Side-chain substitutions in a minibinder against a DUF2584 family protein

The site on this DUF2584 family protein from Cyanophyceae mixes nonpolar side chains with polar strand and loop backbone. A binder has to cover the former while replacing the hydrogen bonds that any buried backbone would otherwise make with water.

Target sequence: MGMPCEVNSILKLKRSQGFPDHLKVGVKHQTSKEGYRIIPIDVPIALVDEDWVAHADIVIRKLTWENNKTTMEFEIKRIYSHPLSVK

Starting 92-residue minibinder: SSVDYLDKLIIYENPIYQDGKYPLLHIEKKVEFTEEDQKKSKEEVVEEIFKLFEKDIEEEVDKEILEDVKETLRRQLEKIVELMKELYKKFN

The two are predicted to dock like this:
Amino acid sequence: MGMPCEVNSILKLKRSQGFPDHLKVGVKHQTSKEGYRIIPIDVPIALVDEDWVAHADIVIRKLTWENNKTTMEFEIKRIYSHPLSVK
Amino acid sequence: SSVDYLDKLIIYENPIYQDGKYPLLHIEKKVEFTEEDQKKSKEEVVEEIFKLFEKDIEEEVDKEILEDVKETLRRQLEKIVELMKELYKKFN
């Protein structure tokens, strides 16, 4: 049994966790989540809201593990014309 | 070493989407990362994990975008495996 680690190919954020109020390409954001997590860096992934709707491609540029938290810096790369359901 | 495993991991697949035409496909797999995996090349580990998703993707994803989805997953897995190896080192 190893250390628990959540691996996701999306970034899901509640508004309280910093889901952006207005999506704008090129804007950089920072968020933290509890636990050590692995999320792909330097490749496009979906930004998903608390209702499981994907709004944009983002790229995570920095991921830091400290004090059982994962801090991520991401940039909005492309905003979807029609938000996507997660199935 | 005293840290031979990370716990089982759940990977969400993010299939191709084009302006609302295709939904985001959620596929979960449980994966253990061990000292043996740490010793393998990134490319070997990526292919092993990719094979866990391949059938699900082929069954769920339209042929029109299938190869794009597979390529997207491979690129994501490369970065995931790099981070798995880094996290393993951090706690080894």

Initially, the binder's third helix lies against target I38, P40 and W65, and its second strand pairs with target S85 and K87. All structures and binding outcomes here are computed, not measured. Each variant is made from the parent, the best design so far.

1. N14L replaces a first-strand asparagine with no stable target contact. The predicted affinity about equals the parent's. Leucine meets target Y80 and L84 and its backbone bonds to target R78, but binder L24 loses its backbone bond to target S85, which may cancel the gain.

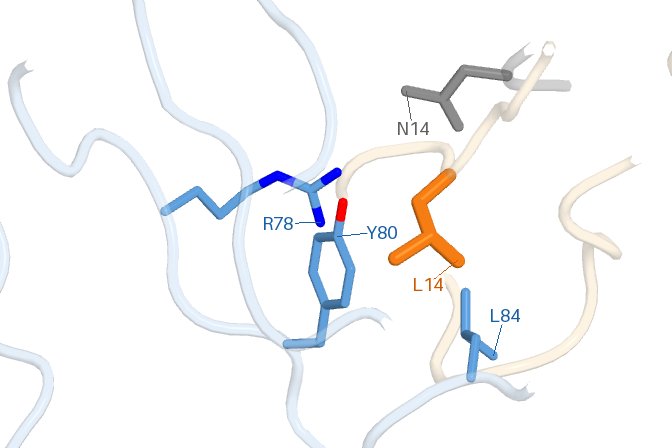
N14L near target R78, Y80 and L84, with the old binder overlaid on the new pose, the old side chain gray, the new one orange and target residues blue. In every panel, a dashed line is a polar contact in that particular model; the discussion ignores those that don't recur across predictions.

2. H26R changes a second-strand histidine that grazes target V86 and K87. The substitution is predicted to favor binding and is carried forward. Arginine lies against target W52 and pairs its backbone with target K87, probably because its long side chain and flat guanidinium suit an aromatic ring.

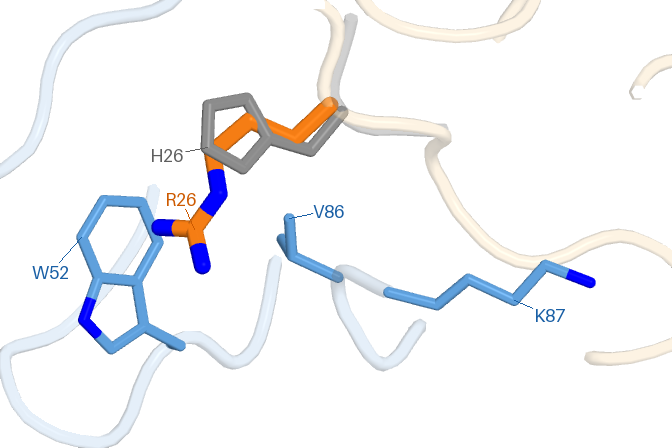
H26R with target W52, V86 and K87.

3. K8F/I16E alters two first-strand residues: the lysine brushes target V7 and N8, and the isoleucine target R78. Put simply, the binder is expected to stick about as before. The pose shifts, phenylalanine covers target C5, V7 and I38, and binder Y5 pairs with target M3, while second-strand contacts are lost. The glutamate sits near target D57, where repulsion may offset any benefit.

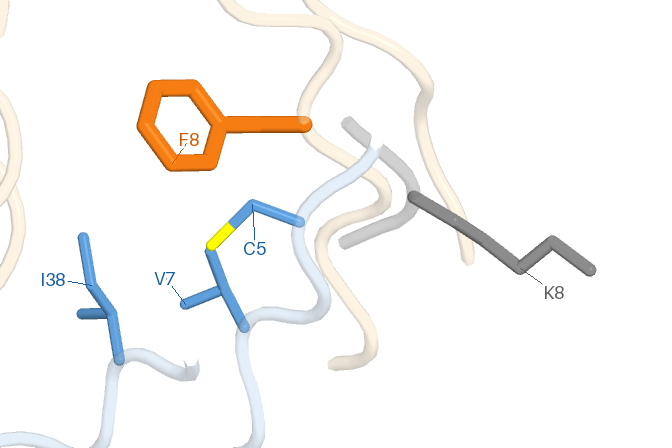
K8F with target C5, V7 and I38, the old binder overlaid on the new pose.

4. G20V/I80W changes a loop glycine lightly touching target H82 and L84, and a third-helix isoleucine resting on target V7, I38 and P40. The computed affinity falls far below the parent's. In a shifted pose, tryptophan reaches target C5, E6, V7 and I38, while valine finds no steady partner. The bulky ring may displace the helix, or the loop may need glycine's flexibility.

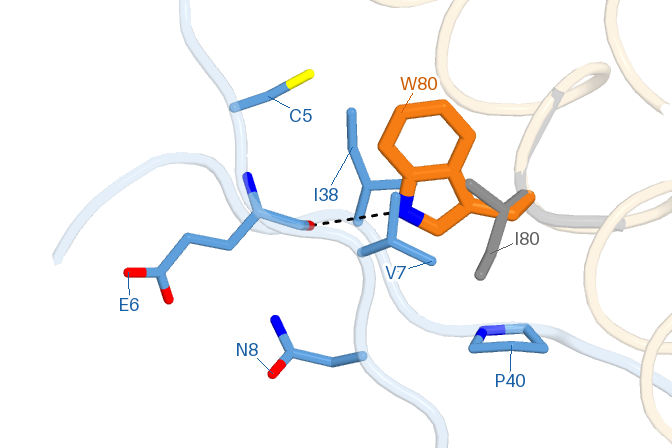
I80W with target C5, E6, V7, I38 and P40.

5. Q76R replaces a third-helix glutamine that sits against target P40. Its modelled influence on binding is neutral. Arginine keeps that contact, adds target I45 and hydrogen-bonds to the backbone of target P44, perhaps only repaying the cost of desolvating its charge.

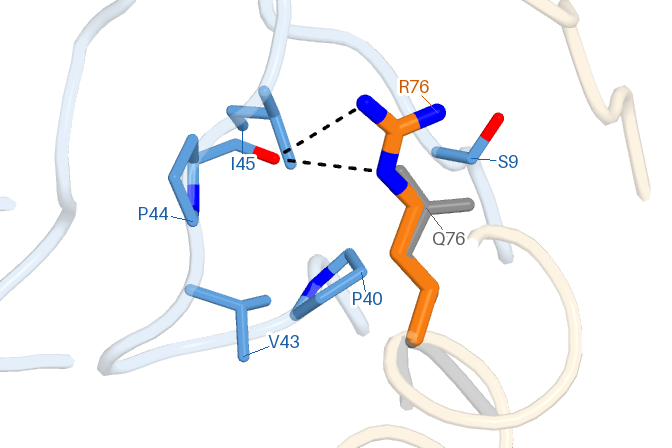
Q76R with target P40, P44 and I45.

6. Y12W/K79M changes a first-strand tyrosine lying on target S9 and I10, and a third-helix lysine on target P40 and V43. This binder is predicted to stick less tightly. Methionine adds target I41, but tryptophan only skims target S9. Lost tyrosine packing is a plausible cause, though this variant does not separate the substitutions.

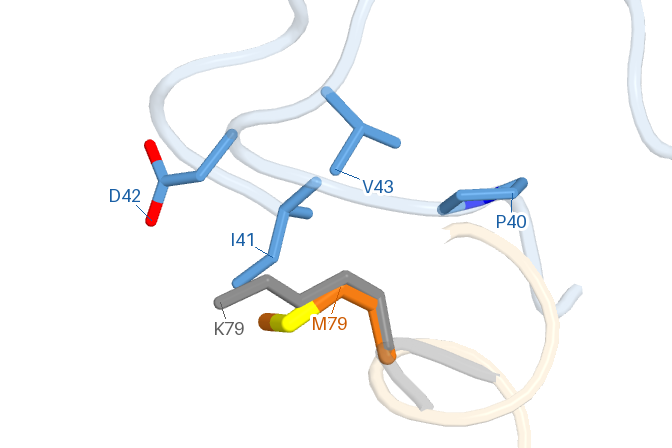
K79M with target P40, I41 and V43.

7. G20F/I80S replaces the loop glycine beside target H82 and L84, and the helix isoleucine on target V7, I38 and P40. The predicted affinity trails the parent's. The pose moves, phenylalanine has no lasting contact, and serine scarcely reaches target N8, I38 and P40. Position 80 may need a medium-sized nonpolar side chain, but both variants there also remove binder G20, which could equally explain the losses.

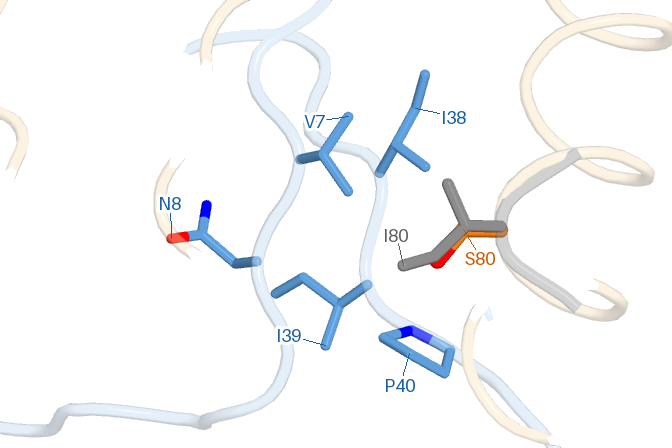
I80S with target V7, N8, I38 and P40.

8. K8L changes only the first-strand lysine that brushes target V7 and N8. It favors binding in the prediction and joins the parent. Leucine settles on target C5 and V7, and the pose shifts: binder V3 and D4 engage target M3 and M1 respectively, while the second strand gives up contacts. Removing a charge beside nonpolar residues may let the first strand lie along the target's N-terminal strand.

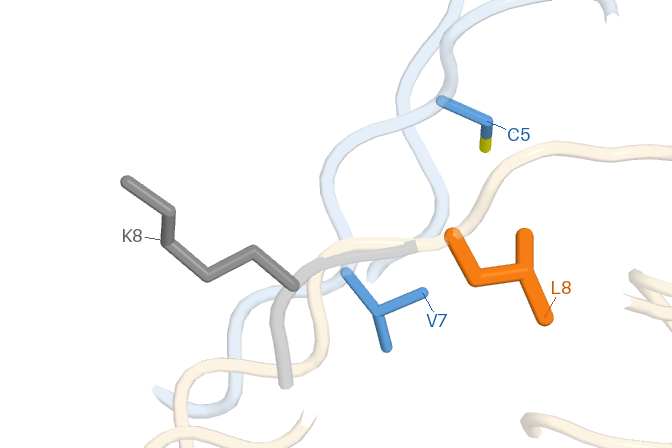
K8L with target C5 and V7, the old binder overlaid on the new pose.

9. I11Y replaces a first-strand isoleucine that touches target E6 and pairs with the backbone of target V7. The binder is expected to hold much as before. Tyrosine keeps both interactions, and binder E13 gains hydrogen bonds to target N8 and S9. Position 11 seems to work mainly through its backbone.

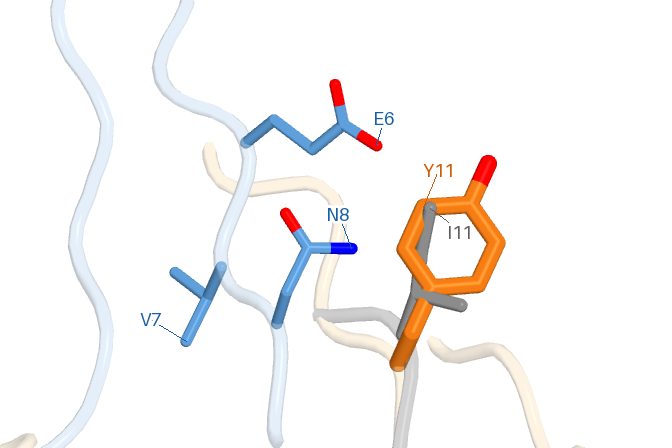
I11Y with target E6, V7 and N8.

10. K79M, now alone, replaces the helix lysine on target P40 and V43. The computed affinity roughly matches the parent's. Methionine contacts target P40 and I41, apparently doing the job of lysine's aliphatic stem. This points to Y12W as the liability in variant 6, although the pose has since changed.

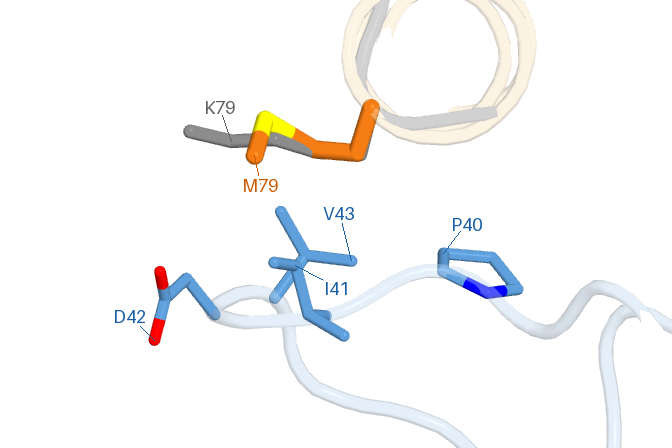
K79M with target P40, I41, D42 and V43.

11. P15Q changes a first-strand proline nestled against target A46 and V86. The predicted effect on binding is neutral. Glutamine hydrogen-bonds to target S9 while binder N14 takes over target V86, which looks like an even trade.

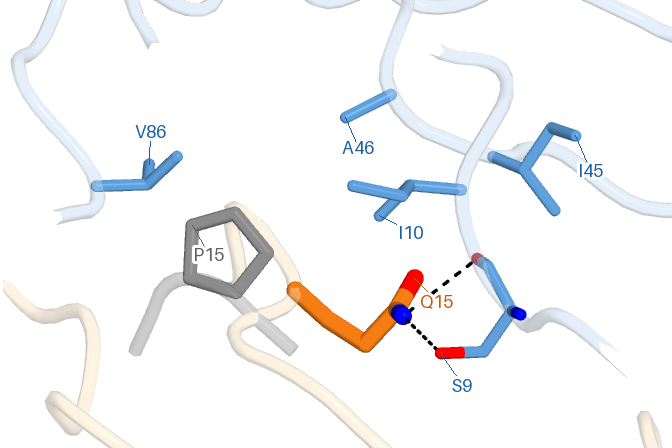
P15Q with target S9, A46 and V86.

12. R26F replaces the second-strand arginine, which in the current pose only grazes target W52. The modelled binder sticks about as well as its parent. Phenylalanine makes no steady contact, suggesting that position 26 matters less since the shift in variant 8.

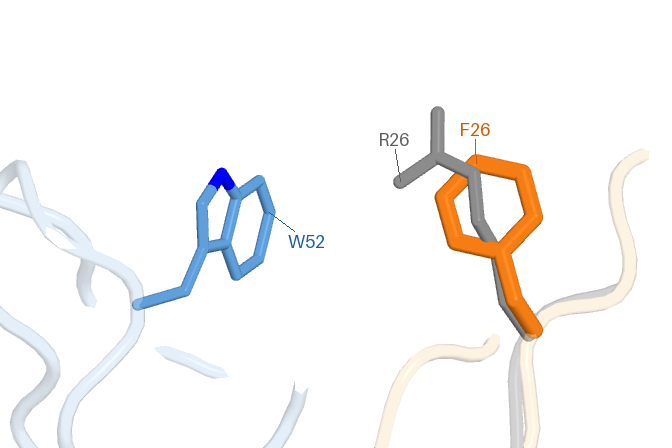
R26F with target W52.

13. E13D shortens a first-strand glutamate that lies on target I10 and W52 and bonds through its backbone to target S9. The expected affinity is level with the parent's. Aspartate loses only the tryptophan contact, which therefore seems to contribute little.

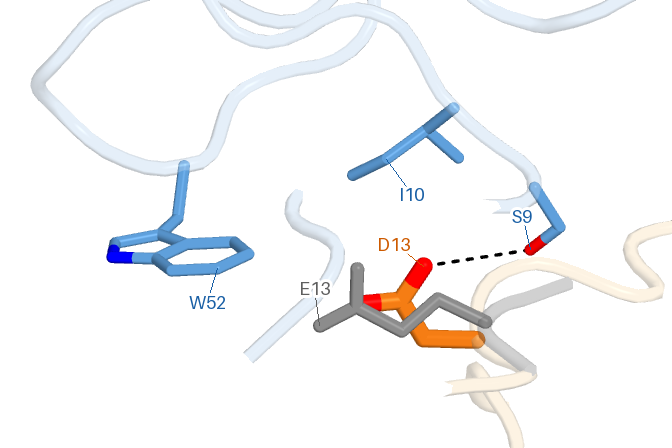
E13D with target S9, I10 and W52.

14. D4V/Y5Q alters the binder's N-terminal loop, where aspartate hydrogen-bonds to target M1, and tyrosine covers target M1 and G2 and pairs with target M3. Together they have little influence on predicted binding. Most local contacts disappear, but glutamine retains the backbone pairing with target M3. Packing at the target's very tip appears dispensable.

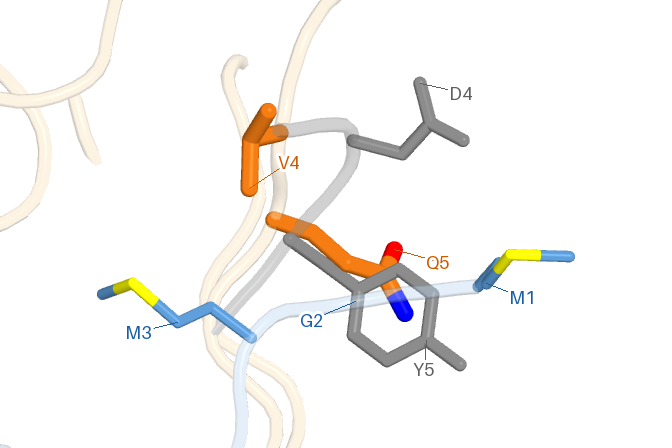
D4V/Y5Q with target M1, G2 and M3.

15. E59K reverses a charge in the second helix, at a position with no stable target contact. In short, the binder is predicted to stick as before. Lysine finds no partner either, as would be expected away from the interface.

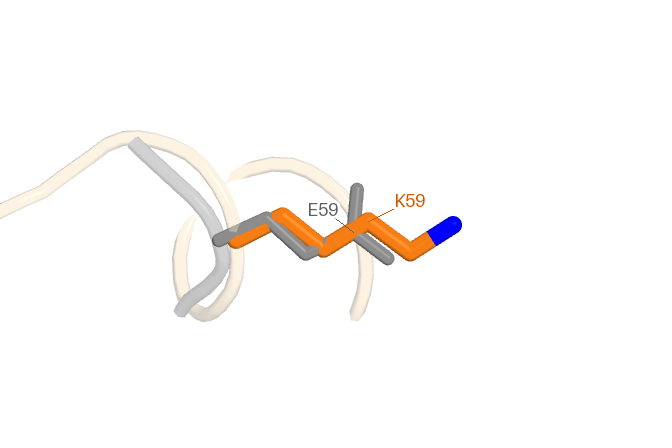
E59K, with no target residue close enough to draw.

16. L8V/E13S shrinks two first-strand residues, the leucine on target C5 and V7 and the glutamate on target S9, I10 and W52. The modelled affinity stays near the parent's. Valine touches its two neighbors only lightly, while serine keeps target I10 and the backbone bond to target S9. Backbone pairing probably holds the strand despite the lighter packing.

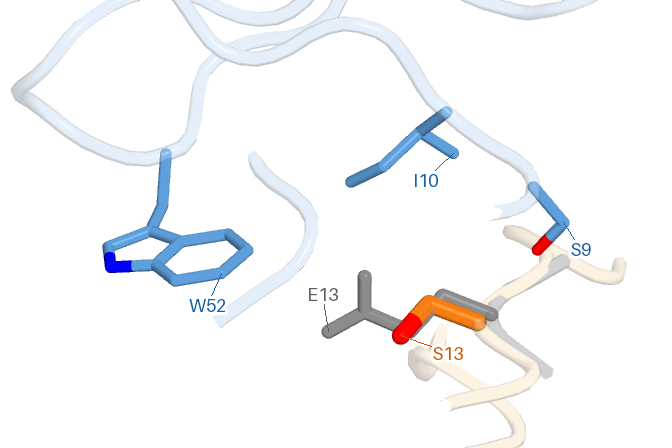
E13S with target S9, I10 and W52.

17. S2N/P23K changes an N-terminal loop serine and a second-strand proline, neither in steady contact with the target. The pair is computed to favor binding, and both are carried forward. Asparagine remains free and lysine just reaches target V86, so the contacts do not explain the gain, and neither substitution can be credited alone.

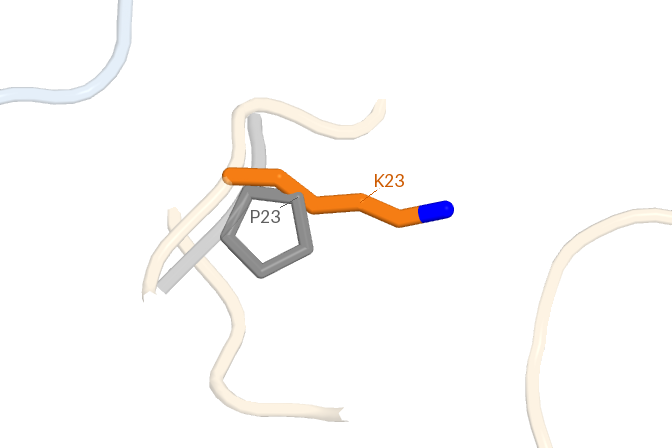
P23K, with no target residue close enough to draw.

18. L8N puts a neutral polar residue in place of the first-strand leucine on target C5 and V7. The binder is expected to stick about as tightly. Asparagine keeps target V7, and binder I11 gains a backbone bond to target S9 as some packing elsewhere is lost. The benefit of K8L may thus owe more to removing lysine than to adding leucine.

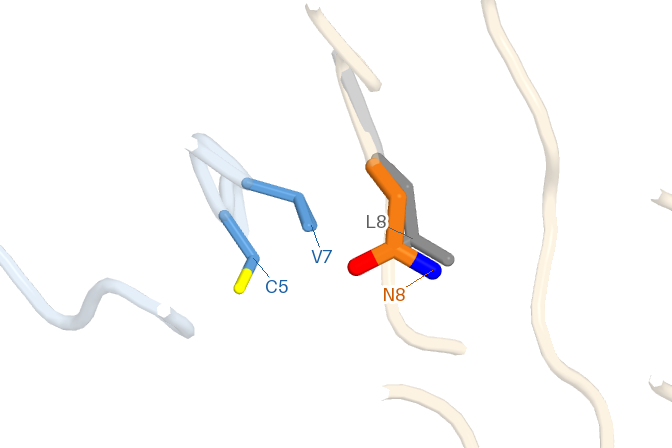
L8N with target C5 and V7.

19. L24R replaces a second-strand leucine resting on target W52 and V86. The predicted affinity is about equal to the parent's. Arginine keeps both contacts, plausibly through its aliphatic stem, and binder I11 and N14 gain hydrogen bonds to target S9.

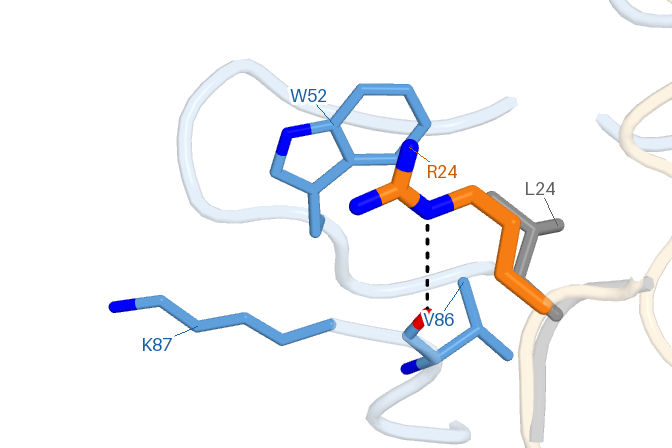
L24R with target W52, V86 and K87.

The best design carries S2N/K8L/P23K/H26R. It is predicted to bind far better than the starting design, and its interface is modelled with confidence.

Final sequence: SNVDYLDLLIIYENPIYQDGKYKLLRIEKKVEFTEEDQKKSKEEVVEEIFKLFEKDIEEEVDKEILEDVKETLRRQLEKIVELMKELYKKFN

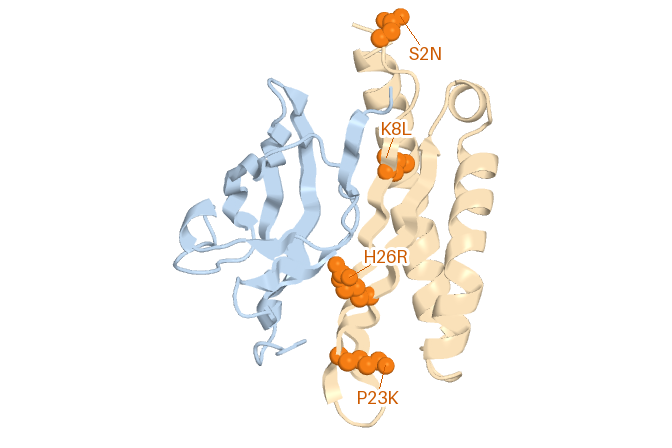
The final complex, with the target pale blue, the binder pale orange and side chains that differ from the start as orange spheres.

The predictions favor a binder that pairs a strand with the target's N-terminal segment and lays a helix over the neighboring nonpolar patch. Binder D4, Y5, D7, L9, I11 and E13 make backbone hydrogen bonds along target M1, M3, C5, V7 and S9, and the side chains tested among them are replaceable. Binder position 8 appears to prefer an uncharged residue to lysine, with leucine, valine and asparagine all accommodated. On the helix, nonpolar I80, L83, M84, L87 and F91 cover target M3, V7, Y36, I38, P40 and W65, although only I80 is tested here. At the margins, binder positions 24 and 79 accept charged or nonpolar residues with enough aliphatic length, and the advantage of arginine at 26 is seen only in the earlier pose.

The predictions disfavor replacing binder I80 with a much larger or a small polar residue while also replacing G20, so both are best retained. They also suggest avoiding tryptophan at binder position 12 and, more tentatively, an acidic residue near target D57. Added contacts alone often leave predicted binding unchanged.